# Minibinder variants against the molybdopterin synthase catalytic subunit

The target is the molybdopterin synthase catalytic subunit from Bacillus subtilis.

Target sequence: MERFEITKTPINTENIIKKVEKREAGAITTFIGTVREWTNGKRTVRLEYEAYEPMAVQMLAQIGAEIEEKWEGASAAITHRIGVLDIGEAAVVIAVSSPHRKAAYEANEYAIERIKQIVPIWKKEIWEDGEQWIGDQLETTAYPNGKPDLSEGEQHD

Starting binder sequence: GLSEEERQKLIKILEELIKLYDKAIAYVTEKINESSDSNYREDLKSLKRSLIKFKKEVEEYLEEVKQ

A model of the two together, with the target as the first chain:
């Protein structure tokens, strides 16, 4: 029912898609951001997402409003999970419906980038050192400031 | 183009958003003060700087709307 939410439980992607279904929509696009294995030479076992939830929810809703203004007829739903997530779990699901598929793709990409720019969500890496490990490490700049995988003016693989 | 009613609604919205930024900045500051992990603290300080920057942008827009 709520189109813009922060949750502590696994995201049901089908429910997010249903929030943007409507008769006028000719396309629905879905982005699923998943937790992946780290390759920095360390055994990463989990990520923990944290958020300032009252602002995070409001900023997600603001992104939805921006989408509706920029792409006539588009509608968005965004759910971001917080707490401890295992490899492969969905951290964020974005669904966008639109009369036309180009707008649905463009608006979904806009949503991803805007989340990174304005939504106060950050993450900690949780390391495991053989038996049990409590190590907190927050990745800087990749998420809270809205800078995705930056390259200094160029794309990279 | 805004009517006076629309302008007053926008002013109220921006004022509430500024209060929300203040609360977020305070929350992040508390998280920094609670932690001894230097990497975590630096990441949260970076987030705090961004929140302060965005709050200023909203404050500047609010002043424009009031004129």
């Amino acid at each position: 029912m709520e189109r813009f939410e922060i949750t502590k439980t696994p995201i049901n992607t089908e429910n997010i898609i249903k929030k943007v279904e409507k008769r006028e929509a000719g396309a629905i696009t879905t982005f699923i951001g998943t937790v992946r294995e780290w390759t920095n030479g360390k055994r990463t076992v989990r990520l923990e997402y944290e958020a300032y939830e009252p602002m995070a929810v409001q900023m997600l809703a603001q992104i939805g409003a921006e989408i509706e203004e920029k792409w006539e007829g588009a509608s968005a739903a965004i759910t971001h999970r917080i707490g401890v997530l295992d490899i492969g779990e969905a951290a964020v699901v974005i669904a966008v419906s639109s009369p036309h598929r180009k707008a649905a793709y463009e608006a979904n990409e806009y949503a991803i980038e805007r989340i990174k720019q304005i939504v106060p969500i950050w993450k900690k890496e949780i390391w495991e050192d053989g038996e049990q490990w409590i190590g907190d490490q927050l990745e800087t700049t990749a998420y809270p400031n809205g800078k995705p995988d930056l390259s200094e003016g160029e794309q990279h693989d | 183009g805004l009517s006076e009613e629309e302008r007053q609604k926008l002013i109220k919205i921006l004022e509430e958003l500024i209060k929300l930024y203040d609360k977020a900045i305070a929350y992040v500051t508390e998280k920094i003060n609670e932690s001894s992990d230097s990497n975590y603290r630096e990441d949260l300080k970076s987030l705090k700087r961004s929140l302060i920057k965005f709050k200023k942008e909203v404050e500047e827009y609010l002043e424009e709307v009031k004129q």

All structures and binding effects described here are computed predictions that only experiments could confirm.

## The binder helices along target Y52, Q117 and W122

The first candidate combines K to L at position 23, in binder helix 1, with Y to D at position 40, in helix 2. It scores below the starting sequence, which remains the working design. Originally, K23 lies against target Y52 and Y40 hydrogen-bonds to target E50. The candidate cannot be placed reliably, so its contacts are unknown. Aspartate might be repelled by E50, although either replacement could be responsible.

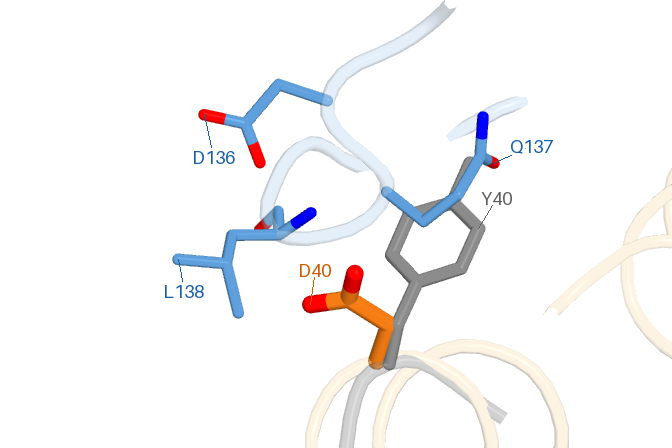
Y to D at position 40 is shown with target D136, Q137 and L138, with the earlier binder overlaid on the new pose, the old side chain gray, the new one orange and target residues blue. In every panel, a dashed line is a polar contact in that particular model; the discussion ignores those that don't recur across predictions.

With A to L at position 24, D to V at position 43 and L to W at position 44, the modelled interaction probably gets weaker, and the set is dropped. In the working design, these positions touch target Y52, L138 and W122, respectively. No dependable pose emerges for the candidate. The larger side chains at 24 and 44 may crowd the target's aromatic rings.

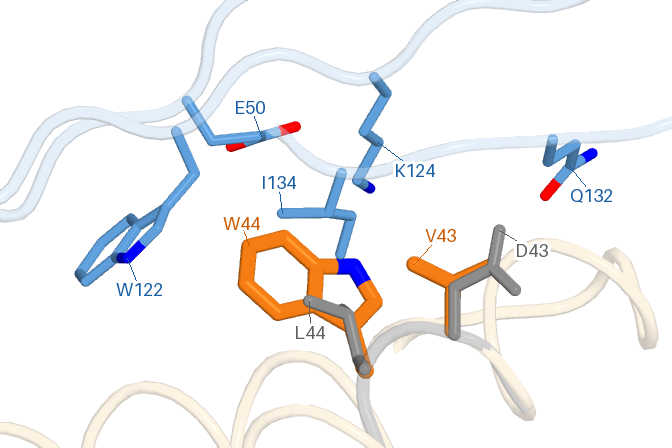
D to V at position 43 and L to W at position 44 are shown with target E50, W122, K124, Q132 and I134.

F to Y at position 54, in helix 2, is predicted to be tolerated, scoring about level with the working design. Phenylalanine rests against target Q117, whereas tyrosine meets target I118 and hydrogen-bonds to target R114. The binder shifts, gaining contacts through K31 and D37 but losing the one between its L20 and target Q58. These changes may offset one another, and F54 stays.

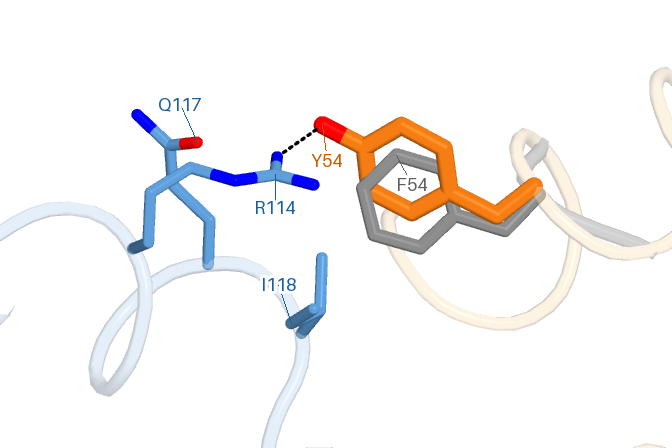
F to Y at position 54 is shown with target R114, Q117 and I118.

Y to V at position 27, in helix 1, probably scores below the working design and is not kept. The tyrosine contacts both Y52 and W122 of the target. Valine may be too short to span them, though the resulting pose is too uncertain to show this.

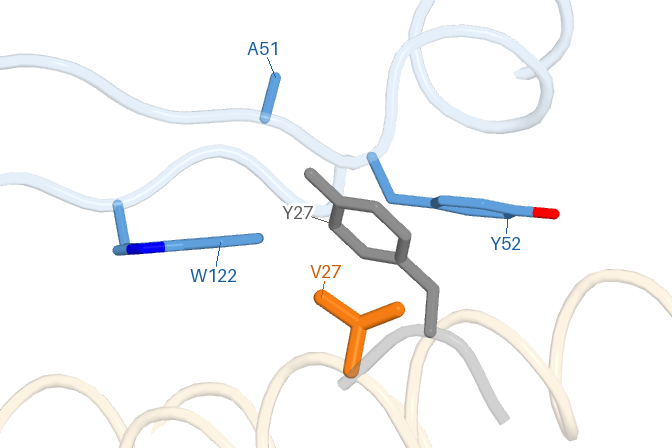
Y to V at position 27 is shown with target A51, Y52 and W122.

Y to W at position 27 is predicted to be damaging, and again the binder has no reliable placement. Since neither a smaller aliphatic residue nor a larger aromatic one appears to substitute well, the space by target Y52 and W122 seems to suit the size and shape of tyrosine. Y27 is retained.

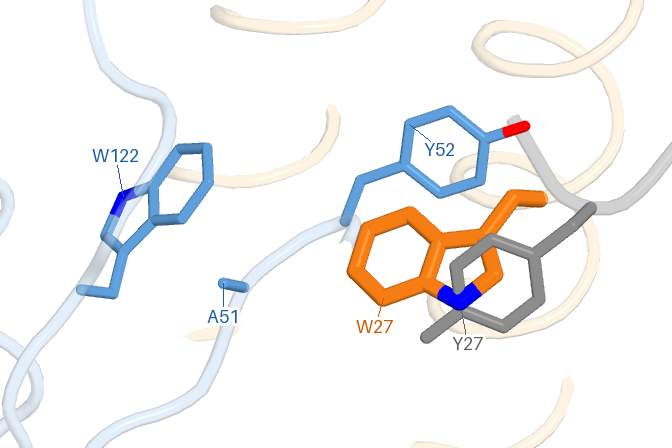
Y to W at position 27 is shown with target A51, Y52 and W122.

## Helix 2 opposite target residues 120 to 138

The next candidate pairs I to K at position 13 with L to V at position 47, and the modelled interaction gets much stronger. Position 13, in helix 1, has no consistent target contact before or after. In helix 2, L47 touches target W122, while V47 meets both P120 and W122 in a shifted pose. The shorter side chain may let the helix settle more snugly, but its effect cannot be separated from that of K13. Both replacements enter the working design.

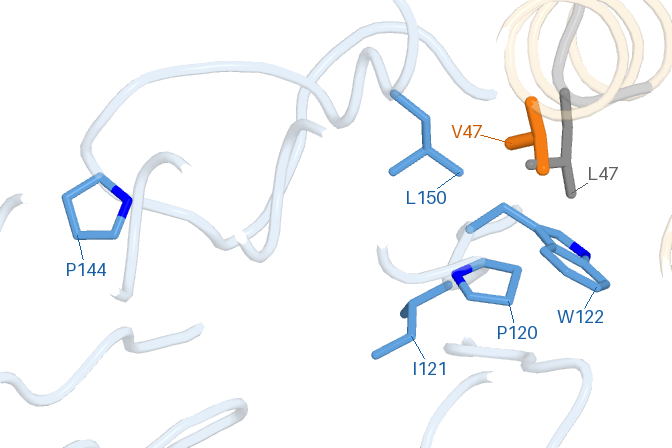
L to V at position 47 is shown with target P120, I121, W122, P144 and L150.

Together, N to Y at position 39, D to F at position 43 and L to F at position 44 score below the new working design and are discarded. N39 only grazes target L138, whereas Y39 meets target Q132 and W133 and hydrogen-bonds to the W133 backbone. F43 keeps the contact with target L138 and adds W122, W133, I134 and G135, while position 44 stays on W122. However, the binder moves and its Y40 loses the hydrogen bond to target E50. The added rings may gain local packing at the expense of overall fit.

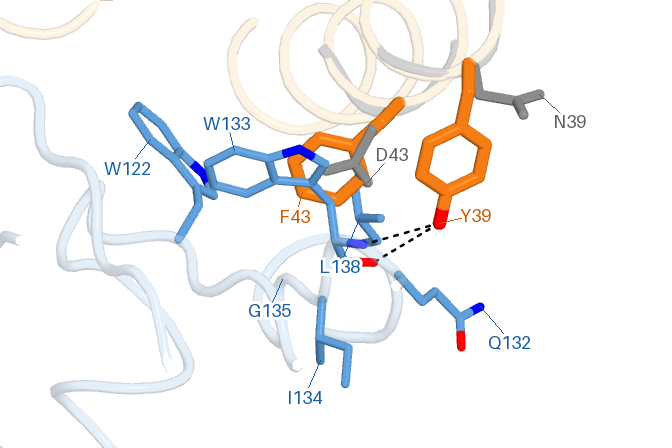
D to F at position 43 and N to Y at position 39 are shown with target W122, Q132 through G135, and L138.

On its own, D to R at position 43 is predicted to be advantageous and is carried forward. The side chain trades target L138 for W133 and I134. As the pose adjusts, binder N39 gains a hydrogen bond to the target W133 backbone, and binder V28 leaves target W122. Arginine's long aliphatic stem plausibly suits this nonpolar patch better than a short carboxylate does.

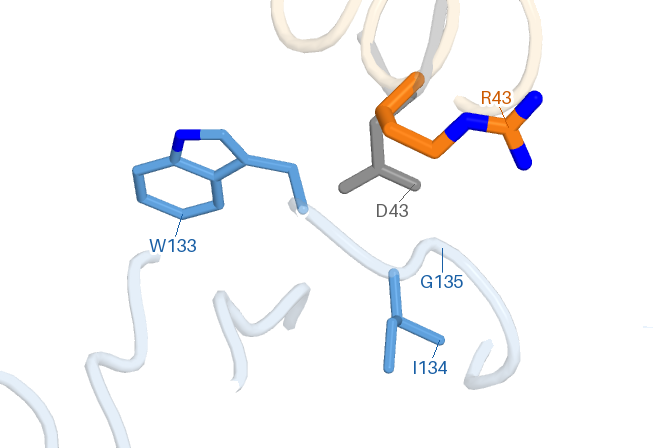
D to R at position 43 is shown with target W133, I134 and G135.

R to V at position 43, K to R at position 53 and Y to K at position 61 make the modelled interaction stronger, and all three join the working design. V43 keeps target W133 and I134 and adds W122 and G135. Position 53 moves from faint contact with target T140 and T141 to equally faint contact with L138 and E139. K61 brushes target G146 and P148, whereas Y61 has no stable partner. Elsewhere, binder L51 gains target P120 and binder F54 loses target T141. Compact hydrophobic packing by V43 is a reasonable explanation, but this candidate does not isolate it.

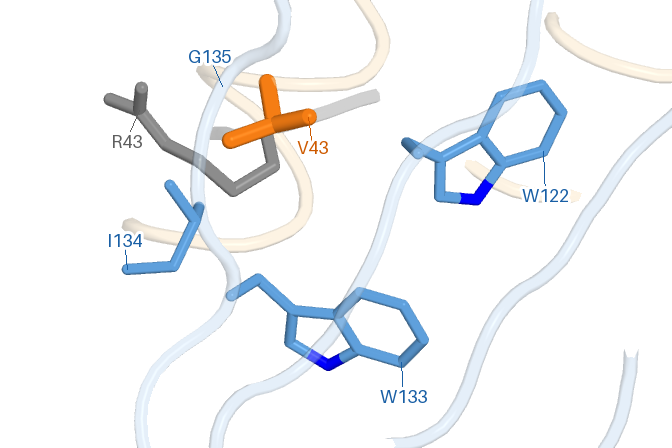
R to V at position 43 is shown with target W122, W133, I134 and G135.

## The C-terminal part of helix 2

E to Q at position 57 leaves the modelled interaction essentially unchanged, so E57 stays. Glutamate lies against target Y143. Glutamine keeps that contact, adds target T141 and G146, and hydrogen-bonds to the backbone of T140 and A142, while binder F54 loses target L138. The new hydrogen bonds may do little more than replace bonds to water.

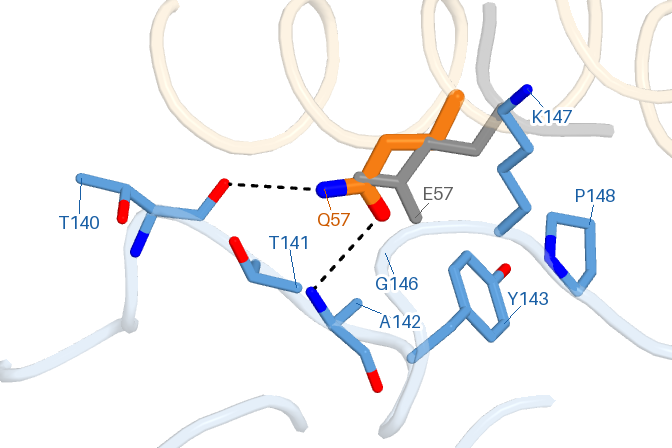
E to Q at position 57 is shown with target T140 through Y143 and G146 through P148.

A candidate carrying R to K at position 53 and K to E at position 61 scores about the same as the working design and is not adopted. In a shifted pose, marginal contacts give way to hydrogen bonds from K53 to the target T140 backbone and from E61 to target N145. The neutral result suggests that neither arginine at 53 nor a positive charge at 61 is essential.

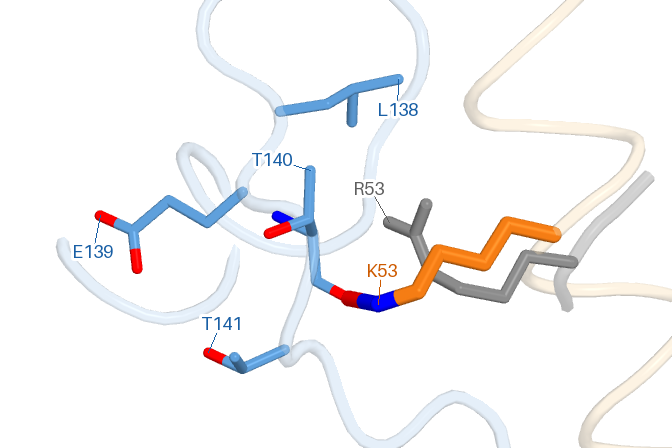
R to K at position 53 is shown with target L138, E139, T140 and T141.

## Helix 1 and the margins of the interface

L to N at position 17 with K to Y at position 23 is predicted to be severely damaging, and neither is kept. L17 sits against target Q58, and N17 hydrogen-bonds to it instead. Position 23 remains on target Y52. The binder shifts, separating its V43 from target W133 and its F54 from target L138, despite new contacts elsewhere. Lost nonpolar packing at 17 or the removal of lysine at 23 could each unsettle the fit.

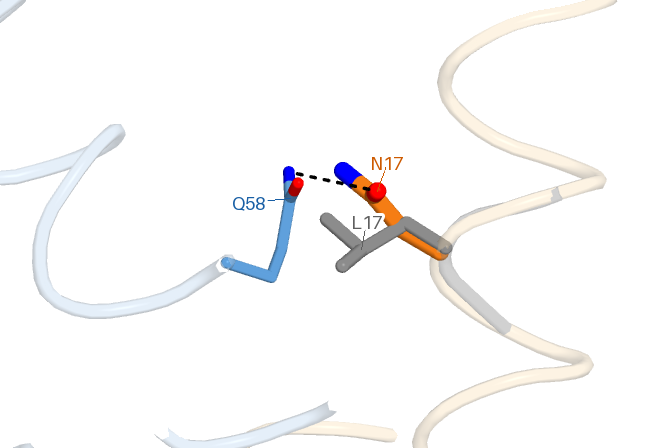
L to N at position 17 is shown with target Q58.

With L to D at position 10, N to T at position 39 and E to R at position 57, the modelled interaction gets slightly weaker, and the working design stands. Neither residue at 10 has a lasting target contact. T39 still touches target W133 but lacks the hydrogen bond that N39 makes to its backbone. R57 exchanges target Y143 for T141 and hydrogen-bonds to the backbone of T140 and A142. The missing bond at 39 is one possible cause of the small decline.

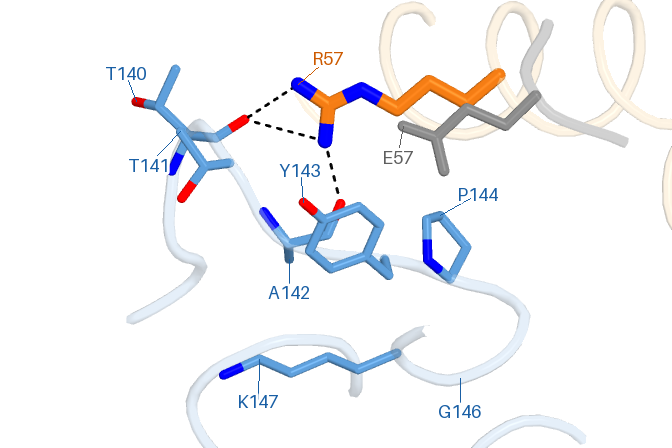
E to R at position 57 is shown with target T140 through P144, G146 and K147.

K to N at position 61 is predicted to be tolerated without benefit, so K61 remains. Lysine skims target G146 and P148, and asparagine only lightly meets target K147, P148 and L150. Contacts also appear between the binder's N-terminal region and the target's C-terminal tail, with no evident gain. Similar results with lysine, glutamate and asparagine suggest that position 61 is permissive toward polar residues.

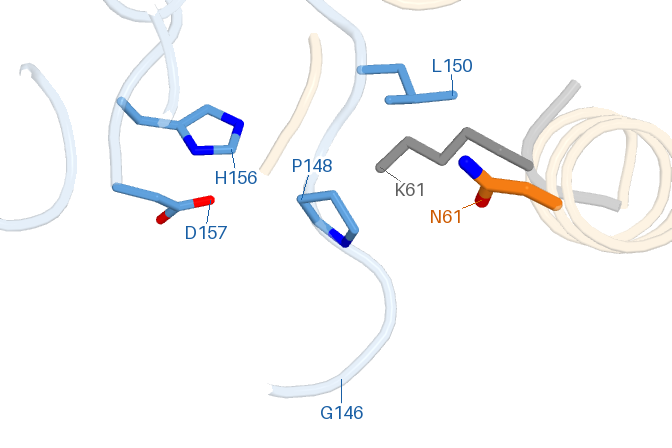
K to N at position 61 is shown with target G146, P148, L150, H156 and D157.

## The complete interface

The best design carries I to K at position 13, D to V at position 43, L to V at position 47, K to R at position 53 and Y to K at position 61. It scores far above the starting binder, and its interface is predicted with confidence.

Final binder sequence: GLSEEERQKLIKKLEELIKLYDKAIAYVTEKINESSDSNYREVLKSVKRSLIRFKKEVEEKLEEVKQ

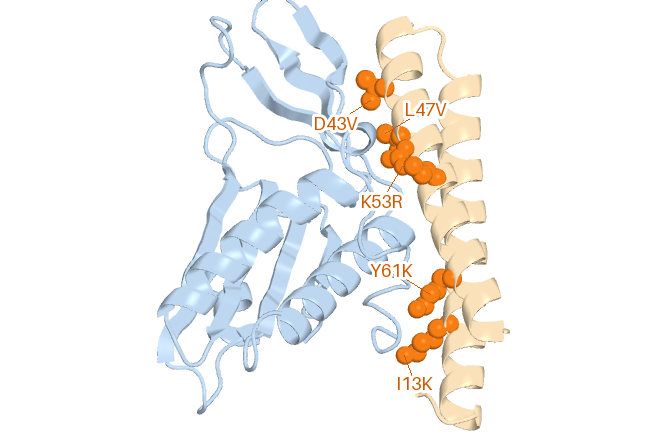
The final complex is shown with the target in pale blue, the binder in pale orange and the side chains that differ from the start as orange spheres.

On helix 1, the predictions favor keeping nonpolar packing from L17, L20, Y21 and A24 across target Y52, P54, M55 and Q58, along with K23 against Y52. Tyrosine is preferred at binder position 27, where it bridges target Y52 and W122.

On helix 2, they favor modestly sized hydrophobic residues around target W122: V43, which also reaches target W133 through G135, together with L44 and V47. Both valines arrive alongside other replacements, so their individual value is inferred. Binder L51 and F54 extend this surface to target P120, I118 and L138, while binder N39 and Y40 supply hydrogen bonds to the target W133 backbone and E50, respectively.

The predictions disfavor valine or tryptophan at 27, as well as combinations that put bulky rings at 39, 43 and 44 or that replace K23 while placing a short polar residue at 17 or 40. Extra hydrogen bonds to the target's C-terminal region, from T140 onward, bring no predicted advantage in these candidates.